Mutating a nanobody against a TfoX N-terminal domain-containing protein from Bythopirellula

Target sequence: MFGGVCFMANGNMCVGAWKGSLVVRLARKKHDETQSETHVRPMDITGKVMRGWALVESAGIKSGSVLKSWVHRAAKFAELLPAK

Starting nanobody, numbered sequentially along the chain: EVQLQESGGGLVQAGGSLRLSCAASGRTFSIFLMGWFRQAPGKEREFVAEIFSFLDRSYYADSVKGRFTISRDNAKNTVYLQMNSLKPEDTAVYYCAAISLRTLEYSYWGQGTQVTVSS

Predicted complex (target, then binder):
């Protein structure tokens, strides 16, 4: 649990919120690439880094178009996952 | 299948206030974004405001910043637009719209509600 609202796609977590940050699930193989993006931090609130997952800080979602872009990326990735 | 129904439109004098409501029904569990658009006669539909259902984030067109406030009640699947300091140029049909994770674009639209601001 992220301690906030979470959206699922086909039974897989897709996007969520944690203390004002956006939580997204993306491809594990792209983890390091995603973490190099501005205002992106590791998803580690469980005590370890969850590869593929990212926190996008409040400063990195200043516009609705940027926030929608992150949601679209997460939704597209979720389409590739097996339904649960 | 998502249906959107606007209400609260009407005639108001310049400087006045009006509150629009948009109730969503149907398969609303995947709706992550709701917004308001408006269209004046002879003009293209323009963005007014939007609010995310899962993050405390809302965004506004420059022309309405400081005067309009979008808010949500997720328990009622309803979004509101509080319009203050209304001007004649705010006269338009106001449309509620929504994006779901399934559509990834504004693809659900209400029928619209008329707002008329007299000088």
């Amino acid at each position: 649990m992220f301690g906030g609202v979470c959206f699922m796609a086909n039974g897989n977590m897709c996007v969520g919120a944690w203390k004002g940050s956006l939580v997204v699930r993306l491809a594990r193989k792209k983890h390091d690439e995603t973490q190099s993006e501005t205002h992106v931090r590791p998803m580690d609130i469980t005590g370890k880094v969850m590869r593929g997952w990212a926190l996008v800080e409040s400063a990195g979602i200043k516009s609705g178009s940027v926030l929608k872009s992150w949601v679209h990326r997460a939704a597209k990735f979720a389409e590739l996952l097996p339904a649960k | 299948e998502v249906q959107l129904q606007e209400s609260g439109g009407g005639l108001v004098q310049a400087g006045g206030s009006l509150r629009l409501s948009c109730a969503a029904s149907g398969r609303t569990f995947s709706i992550f974004l709701m917004g308001w658009f408006r269209q004046a006669p002879g003009k293209e539909r323009e963005f007014v405001a939007e609010i995310f259902s899962f993050l405390d984030r809302s965004y506004y067109a420059d022309s309405v910043k400081g005067r309009f406030t979008i808010s949500r009640d997720n328990a009622k699947n309803t979004v509101y637009l509080q319009m203050n300091s209304l001007k004649p140029e705010d006269t338009a049909v106001y449309y509620c719209a929504a994006i779901s994770l399934r559509t990834l674009e504004y693809s659900y639209w209400g029928q619209g509600t008329q707002v008329t601001v007299s000088s």

All structures and binding changes here are a computer model's predictions rather than laboratory observations.

Q: In round 1, the binder's CDR2 residue Ser53 grazes target Phe7, while Phe54 rests on target Val5, Phe7, Leu22 and Val71. Does S53L/F54L cost any predicted binding?

A: No, predicted binding improves, and this becomes the baseline. Leu53 makes no lasting contact, but Leu54 lies against target Val5, Cys6, Phe7, Val15 and Gly16. A branched side chain probably fits this hydrophobic patch better than a ring.

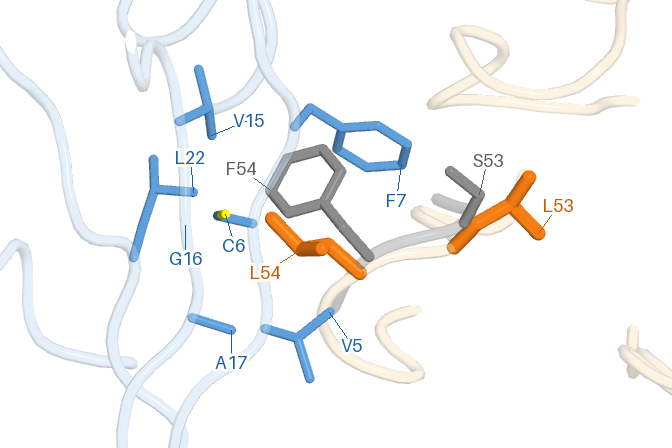
S53L/F54L near target Val5, Phe7 and Val15, with old side chains gray, new ones orange and target residues blue. Throughout, dashed lines are the polar contacts of just the one model drawn; only those that persist from model to model count as bonds in the text.

Q: Round 2 involves CDR3, where binder Ile99 brushes target Lys68 and Leu104 meets target His72 and Ala75. Indicate whether I99L/L104Y raises, lowers or preserves predicted binding.

A: It roughly preserves it, and the baseline stays. Leu99 remains peripheral and Tyr104 keeps only the His72 contact, suggesting some tolerance for large side chains here.

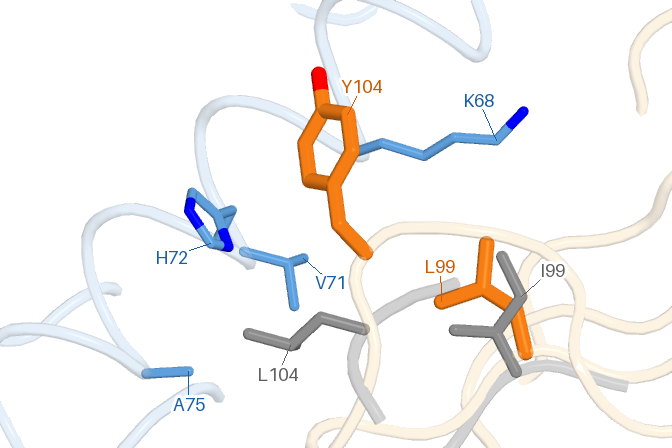
I99L/L104Y beside target Lys68, His72 and Ala75.

Q: In round 3, binder Leu33 in CDR1 touches target Lys68. Binder Tyr59 hydrogen-bonds to the target's Ile61 backbone and covers Lys62, Ser63, Gly64 and Leu67. True or false: L33D/Y59W strengthens predicted binding.

A: False; it weakens, and both mutations are dropped. Trp59 covers the same stretch, bonding to the Lys62 backbone instead, while Asp33 hardly reaches Lys68. Lost nonpolar contact at 33 may contribute.

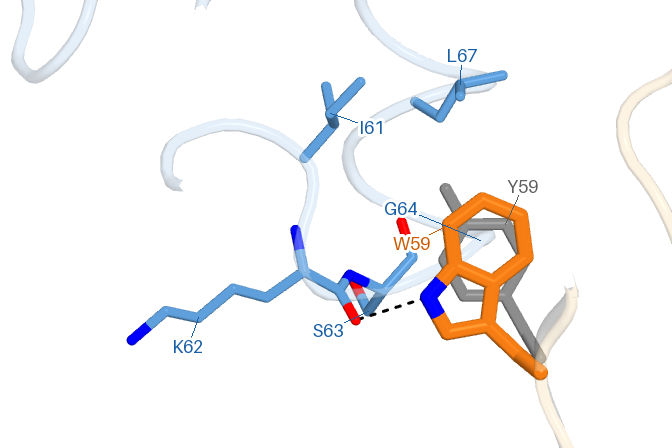
Y59W against target Ile61 through Gly64 and Leu67.

Q: In round 4, binder Leu54 occupies its hydrophobic patch, and Leu55 touches target Ala17, Gly20, Ser21 and Leu22. Binder Arg57 hydrogen-bonds to target Ser58 and to the Ser58 and Ile61 backbones. Does L54F/L55M/R57G cost predicted binding?

A: Yes, a great deal, so the baseline stands. Phe54 stays on the patch and Met55 shifts toward target Leu67, but Gly57 holds nothing, and binder Tyr59 also loses its hydrogen bond. Losing these polar anchors probably matters.

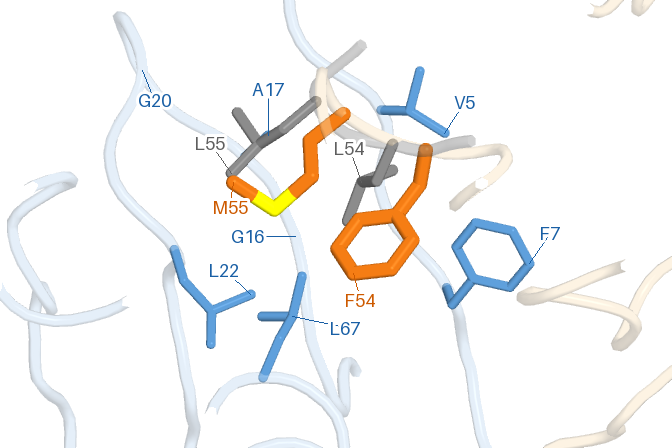
L54F/L55M near target Phe7, Ala17, Leu22 and Leu67.

Q: Round 5 changes binder Arg57 and Tyr59, both hydrogen-bonded to the target's Ile61 backbone. Indicate whether R57Y/Y59L raises, lowers or preserves modelled binding.

A: It lowers it, and neither is kept. Tyr57 moves to target Ser63, Gly64 and Leu67, bonding to the Gly64 backbone, while Leu59 only skims Gly64. The new bond apparently cannot replace the old network.

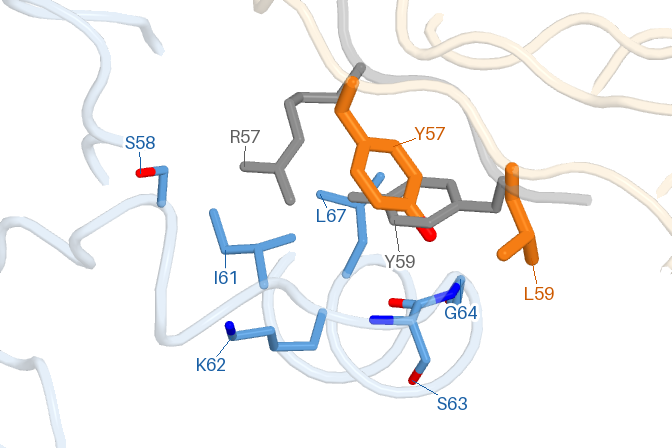
R57Y/Y59L beside target Ser58, Ile61 and Gly64.

Q: In round 6, binder Leu33 leans on target Lys68, and binder Leu101 on target Phe7. True or false: L33F/L101F strengthens predicted binding.

A: True, and this is the new baseline. Phe33 spans target Leu67 and Lys68, while Phe101 reaches target Phe7, Ala9, Cys14 and Ala75. The rings plausibly bury more nonpolar surface, though their separate shares are unknown.

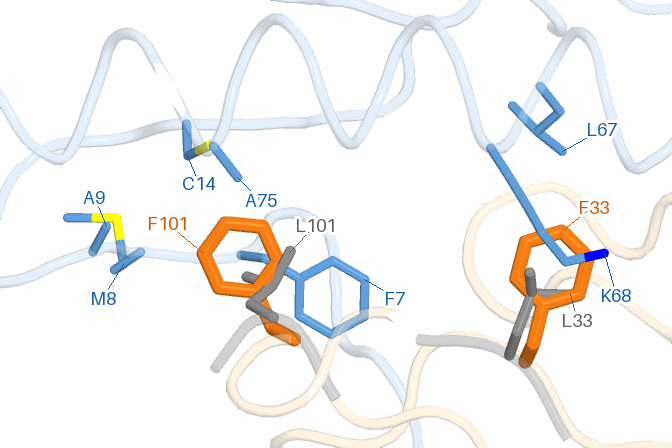
L33F/L101F among target Phe7, Cys14, Leu67 and Lys68.

Q: In round 7, binder Ile31 touches target Phe2, and binder Tyr59 lines the target's Ile61–Gly64 stretch. Does I31Y/Y59L cost computed binding?

A: Yes, heavily, and both are discarded. Tyr31 finds no stable partner, and Leu59 again only grazes Gly64. Leucine has neither tyrosine's hydroxyl nor its broad face, a likely part of the loss.

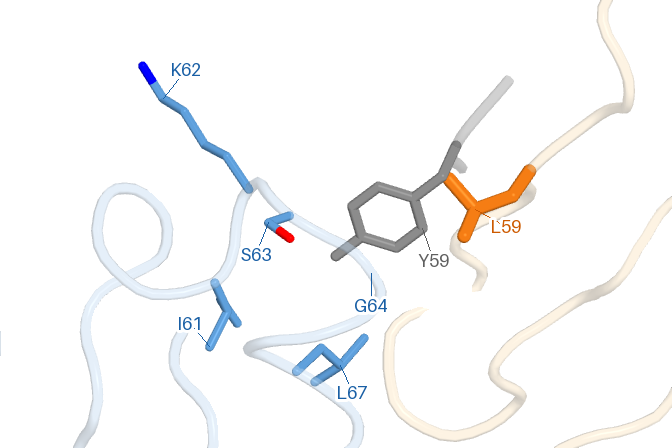
Y59L next to target Ile61 through Gly64 and Leu67.

Q: In round 8, binder Leu54 contacts target Val5 through Phe7 and Val15 through Ala17. Binder Phe101 covers target Phe7, Ala9, Cys14 and Ala75. Indicate whether L54F/F101I raises, lowers or preserves predicted binding.

A: It lowers it, leaving the baseline unchanged. Phe54 misses Val5 and Ala17, and Ile101 retains only Phe7 and Ala75. Together with round 1, this suggests that leucine fits better at 54.

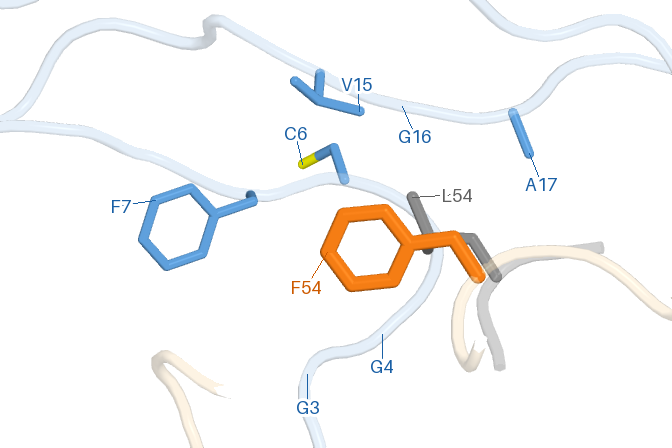
L54F against target Cys6, Phe7, Val15 and Gly16.

Q: In round 9, binder Glu50 forms a salt bridge with target Lys68, and binder Arg57 bonds to target Ser58 and Ile61. True or false: E50Y/R57L strengthens predicted binding.

A: False; it is much weaker, and the pair is dropped. The model cannot place this binder reliably, so its contacts are unknown. Removing two charged anchors at once is a plausible cause.

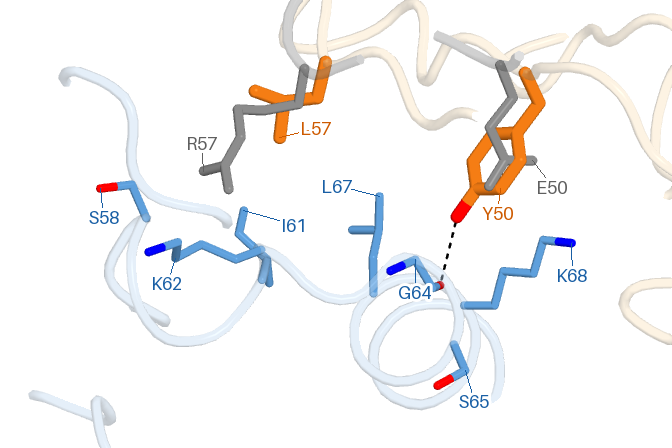
E50Y/R57L with target Ser58, Ile61 and Lys68.

Q: In round 10, binder Phe33 lies across target Leu67 and Lys68, and binder Leu54 sits by target Val5, Phe7 and Val15. Does F33A/L54Q cost predicted binding?

A: Yes, it falls sharply, and the baseline remains. Ala33 loses steady contact and Gln54 keeps only Phe7. Alanine is probably too short, and glutamine too polar for this patch.

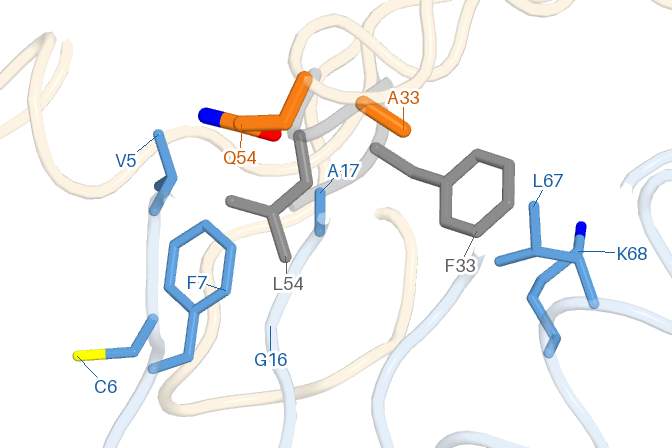
F33A/L54Q near target Val5, Phe7, Leu67 and Lys68.

Q: In round 11, binder Phe33 and Ile99 both touch target Lys68, with Phe33 also on Leu67. Indicate whether F33D/I99L raises, lowers or preserves expected binding.

A: It lowers it, so neither carries forward. Leu99 keeps its contact, and Asp33 forms a salt bridge with Lys68 but leaves Leu67. Since I99L looked harmless in round 2, the salt bridge seems a poor trade for the ring.

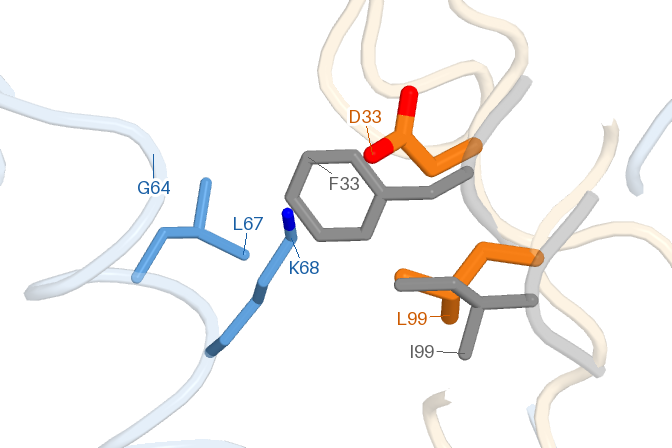
F33D/I99L beside target Leu67 and Lys68.

Q: In round 12, binder Phe29 skims target Met1, Gly3 and Phe7. Binder Phe33 covers target Leu67 and Lys68, and Leu55 meets target Ala17 and Gly20 through Leu22. True or false: F29I/F33G/L55F strengthens predicted binding.

A: False; it drops steeply, and all three are set aside. Ile29 stays marginal, Gly33 loses its hold, and Phe55 trades target Gly20 and Ser21 for Leu67. Binder Glu50's salt bridge also disappears, suggesting a wider disturbance around Lys68.

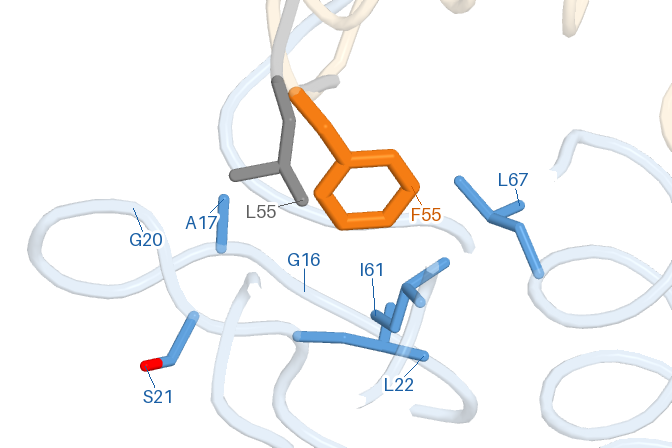
L55F among target Ala17, Gly20, Leu22 and Leu67.

Q: In round 13, binder Thr28 and Phe29 only brush the target, mainly around Met1 through Gly3. Does T28L/F29R cost modelled binding?

A: No cost; it holds about level, and the baseline is retained. Leu28 settles on target Phe2, while Arg29 barely makes contact. This fringe appears to contribute little.

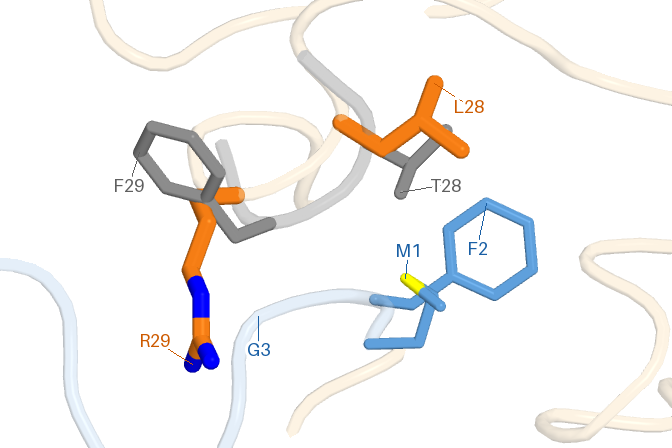
T28L/F29R near target Met1, Phe2 and Gly3.

Q: In round 14, binder Thr28 grazes the target's first residues, and binder Phe52 presses on target Leu22 and Leu67. Indicate whether T28I/F52Y raises, lowers or preserves predicted binding.

A: It lowers it greatly, and both are dropped. Ile28 loses touch, and binder Asn74 and Asn77 lose hydrogen bonds to target Phe2. Tyr52 keeps both leucines, so its contacts do not explain the fall, though a hydroxyl may be costly in such oily surroundings.

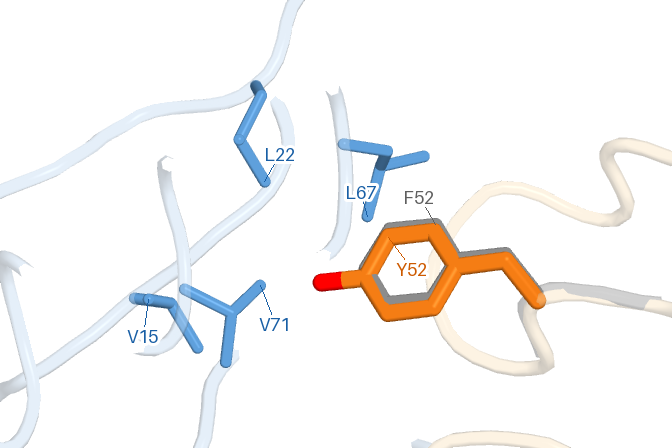
F52Y among target Val15, Leu22, Leu67 and Val71.

Q: In round 15, binder Phe29 hardly touches the target, Phe32 meets target Phe7 and Val71, and Phe101 covers target Phe7, Ala9, Cys14 and Ala75. True or false: F29S/F32A/F101I strengthens predicted binding.

A: True, and it becomes the baseline. Ser29 is marginal, while Ala32 and Ile101 each touch only target Phe7. The reduced contacts do not explain the gain, although less crowding around Phe7 might. F101I also appeared in round 8's loss, so it cannot be credited alone.

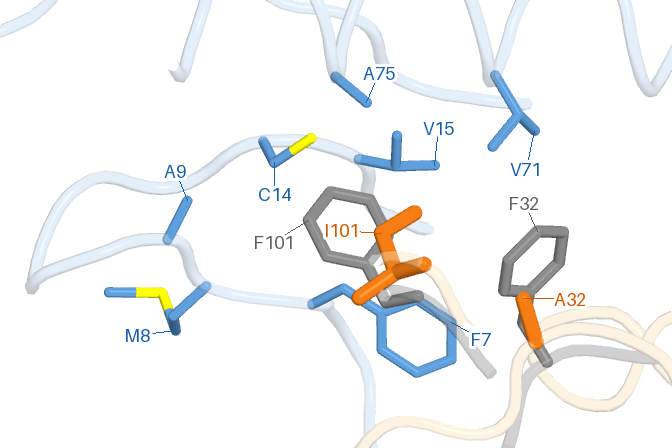
F32A/F101I around target Phe7, Cys14 and Val71.

Q: In round 16, binder Ala32 touches target Phe7, and binder Arg57 bonds to target Ser58 and Ile61. Does A32F/R57N cost predicted binding?

A: Yes, binding is lost in the model, and the baseline stays. Phe32 regains target Val71, but Asn57 scarcely reaches Ile61. Asparagine is probably too short to make arginine's hydrogen bonds.

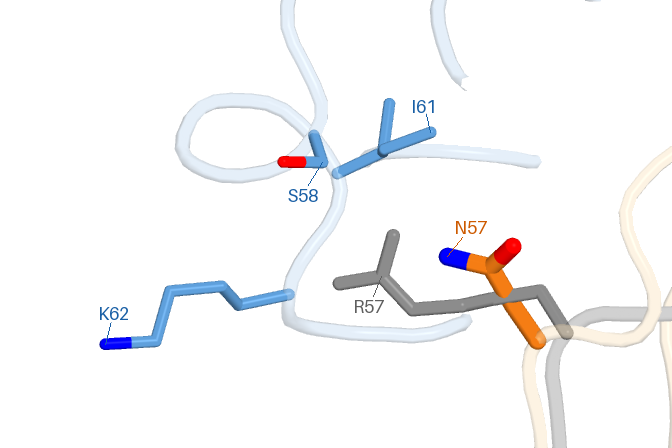
R57N beside target Ser58, Ile61 and Lys62.

Q: In round 17, binder Leu54 fills the patch around target Phe7 and Val15, and binder Tyr59 bonds to target Ile61. Indicate whether L54Y/Y59L raises, lowers or preserves computed binding.

A: It lowers it severely, and neither is kept. Tyr54 touches only target Gly3 and Phe7, Leu59 makes little contact, and binder Arg57 loses its bonds to target Ser58. Both the hydrophobic fit and the polar anchoring appear damaged.

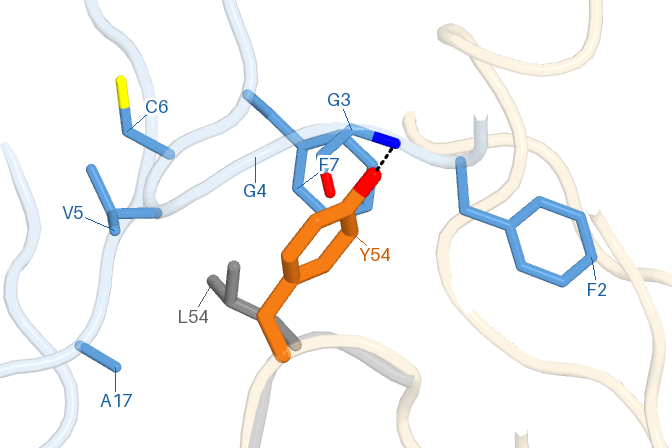
L54Y near target Gly3, Val5 and Phe7.

Q: In round 18, binder Ala32 rests on target Phe7, while binder Ser58 has no lasting target contact. True or false: A32L/S58T strengthens predicted binding.

A: False; it is essentially unchanged, and so is the baseline. Leu32 still touches only Phe7 and Thr58 stays out of contact, so the extra bulk apparently adds nothing.

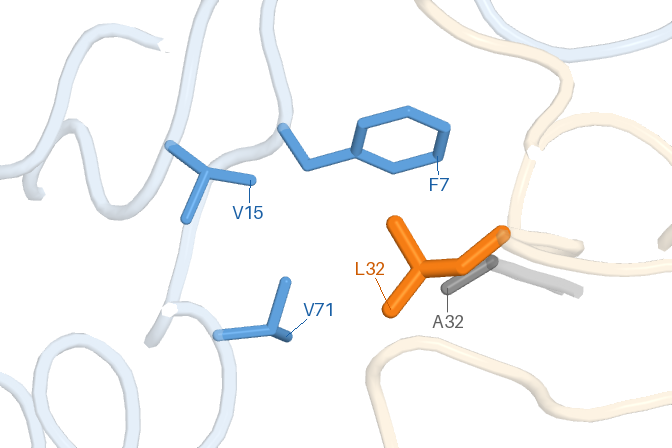
A32L beside target Phe7, Val15 and Val71.

Q: In round 19, binder Ile101 contacts target Phe7, and binder Leu104 lies on target His72 and Ala75. Does I101K/L104N cost predicted binding?

A: Yes, a large amount, and both are discarded. Lys101 keeps Phe7 and bonds to the target's Met8 backbone, while Asn104 loses Ala75. Polar groups probably give up too much hydration against this largely nonpolar surface.

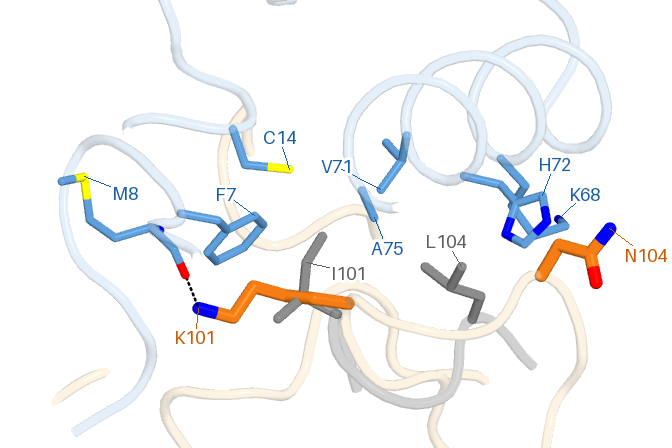
I101K/L104N near target Phe7, Met8, His72 and Ala75.

The best design comes from round 15 and carries F29S/F32A/L33F/S53L/F54L/L101I. It has a confidently modelled interface and is predicted to bind far better than the start.

Its sequence: EVQLQESGGGLVQAGGSLRLSCAASGRTSSIAFMGWFRQAPGKEREFVAEIFLLLDRSYYADSVKGRFTISRDNAKNTVYLQMNSLKPEDTAVYYCAAISIRTLEYSYWGQGTQVTVSS

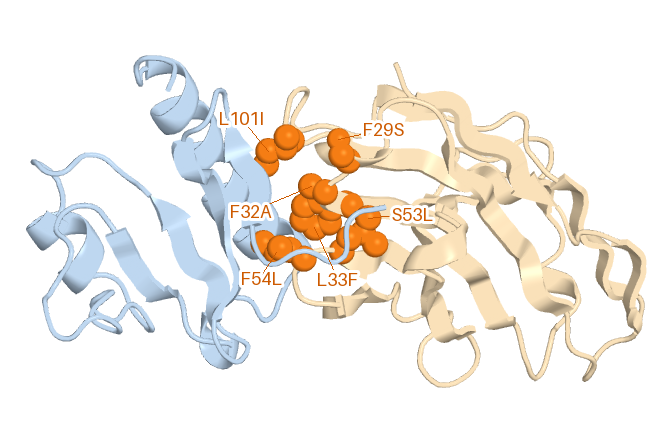
The final complex, with the target pale blue, the binder pale orange and side chains that differ from the start as orange spheres.

Although every round changes several residues together, the predictions consistently favor a hydrophobic center with polar anchors beside it. On the binder, they favor Leu54 against target Val5–Phe7 and Val15–Ala17, Leu55 by target Gly20–Leu22, and Phe52 against target Leu22, Leu67 and Val71. Binder position 33 suits a ring across target Leu67 and Lys68, and 101 a nonpolar side chain on target Phe7. The favored anchors are binder Arg57 and Tyr59, hydrogen-bonded to the target's Ser58 and Ile61 region, and binder Glu50, paired with target Lys68.

Binder positions 29, 32 and 99 look more forgiving, and 104 accepts leucine or tyrosine. The predictions argue against rings or polar groups at 54, small or acidic residues at 33, tyrosine at 52, lysine at 101 together with asparagine at 104, and replacing the anchors.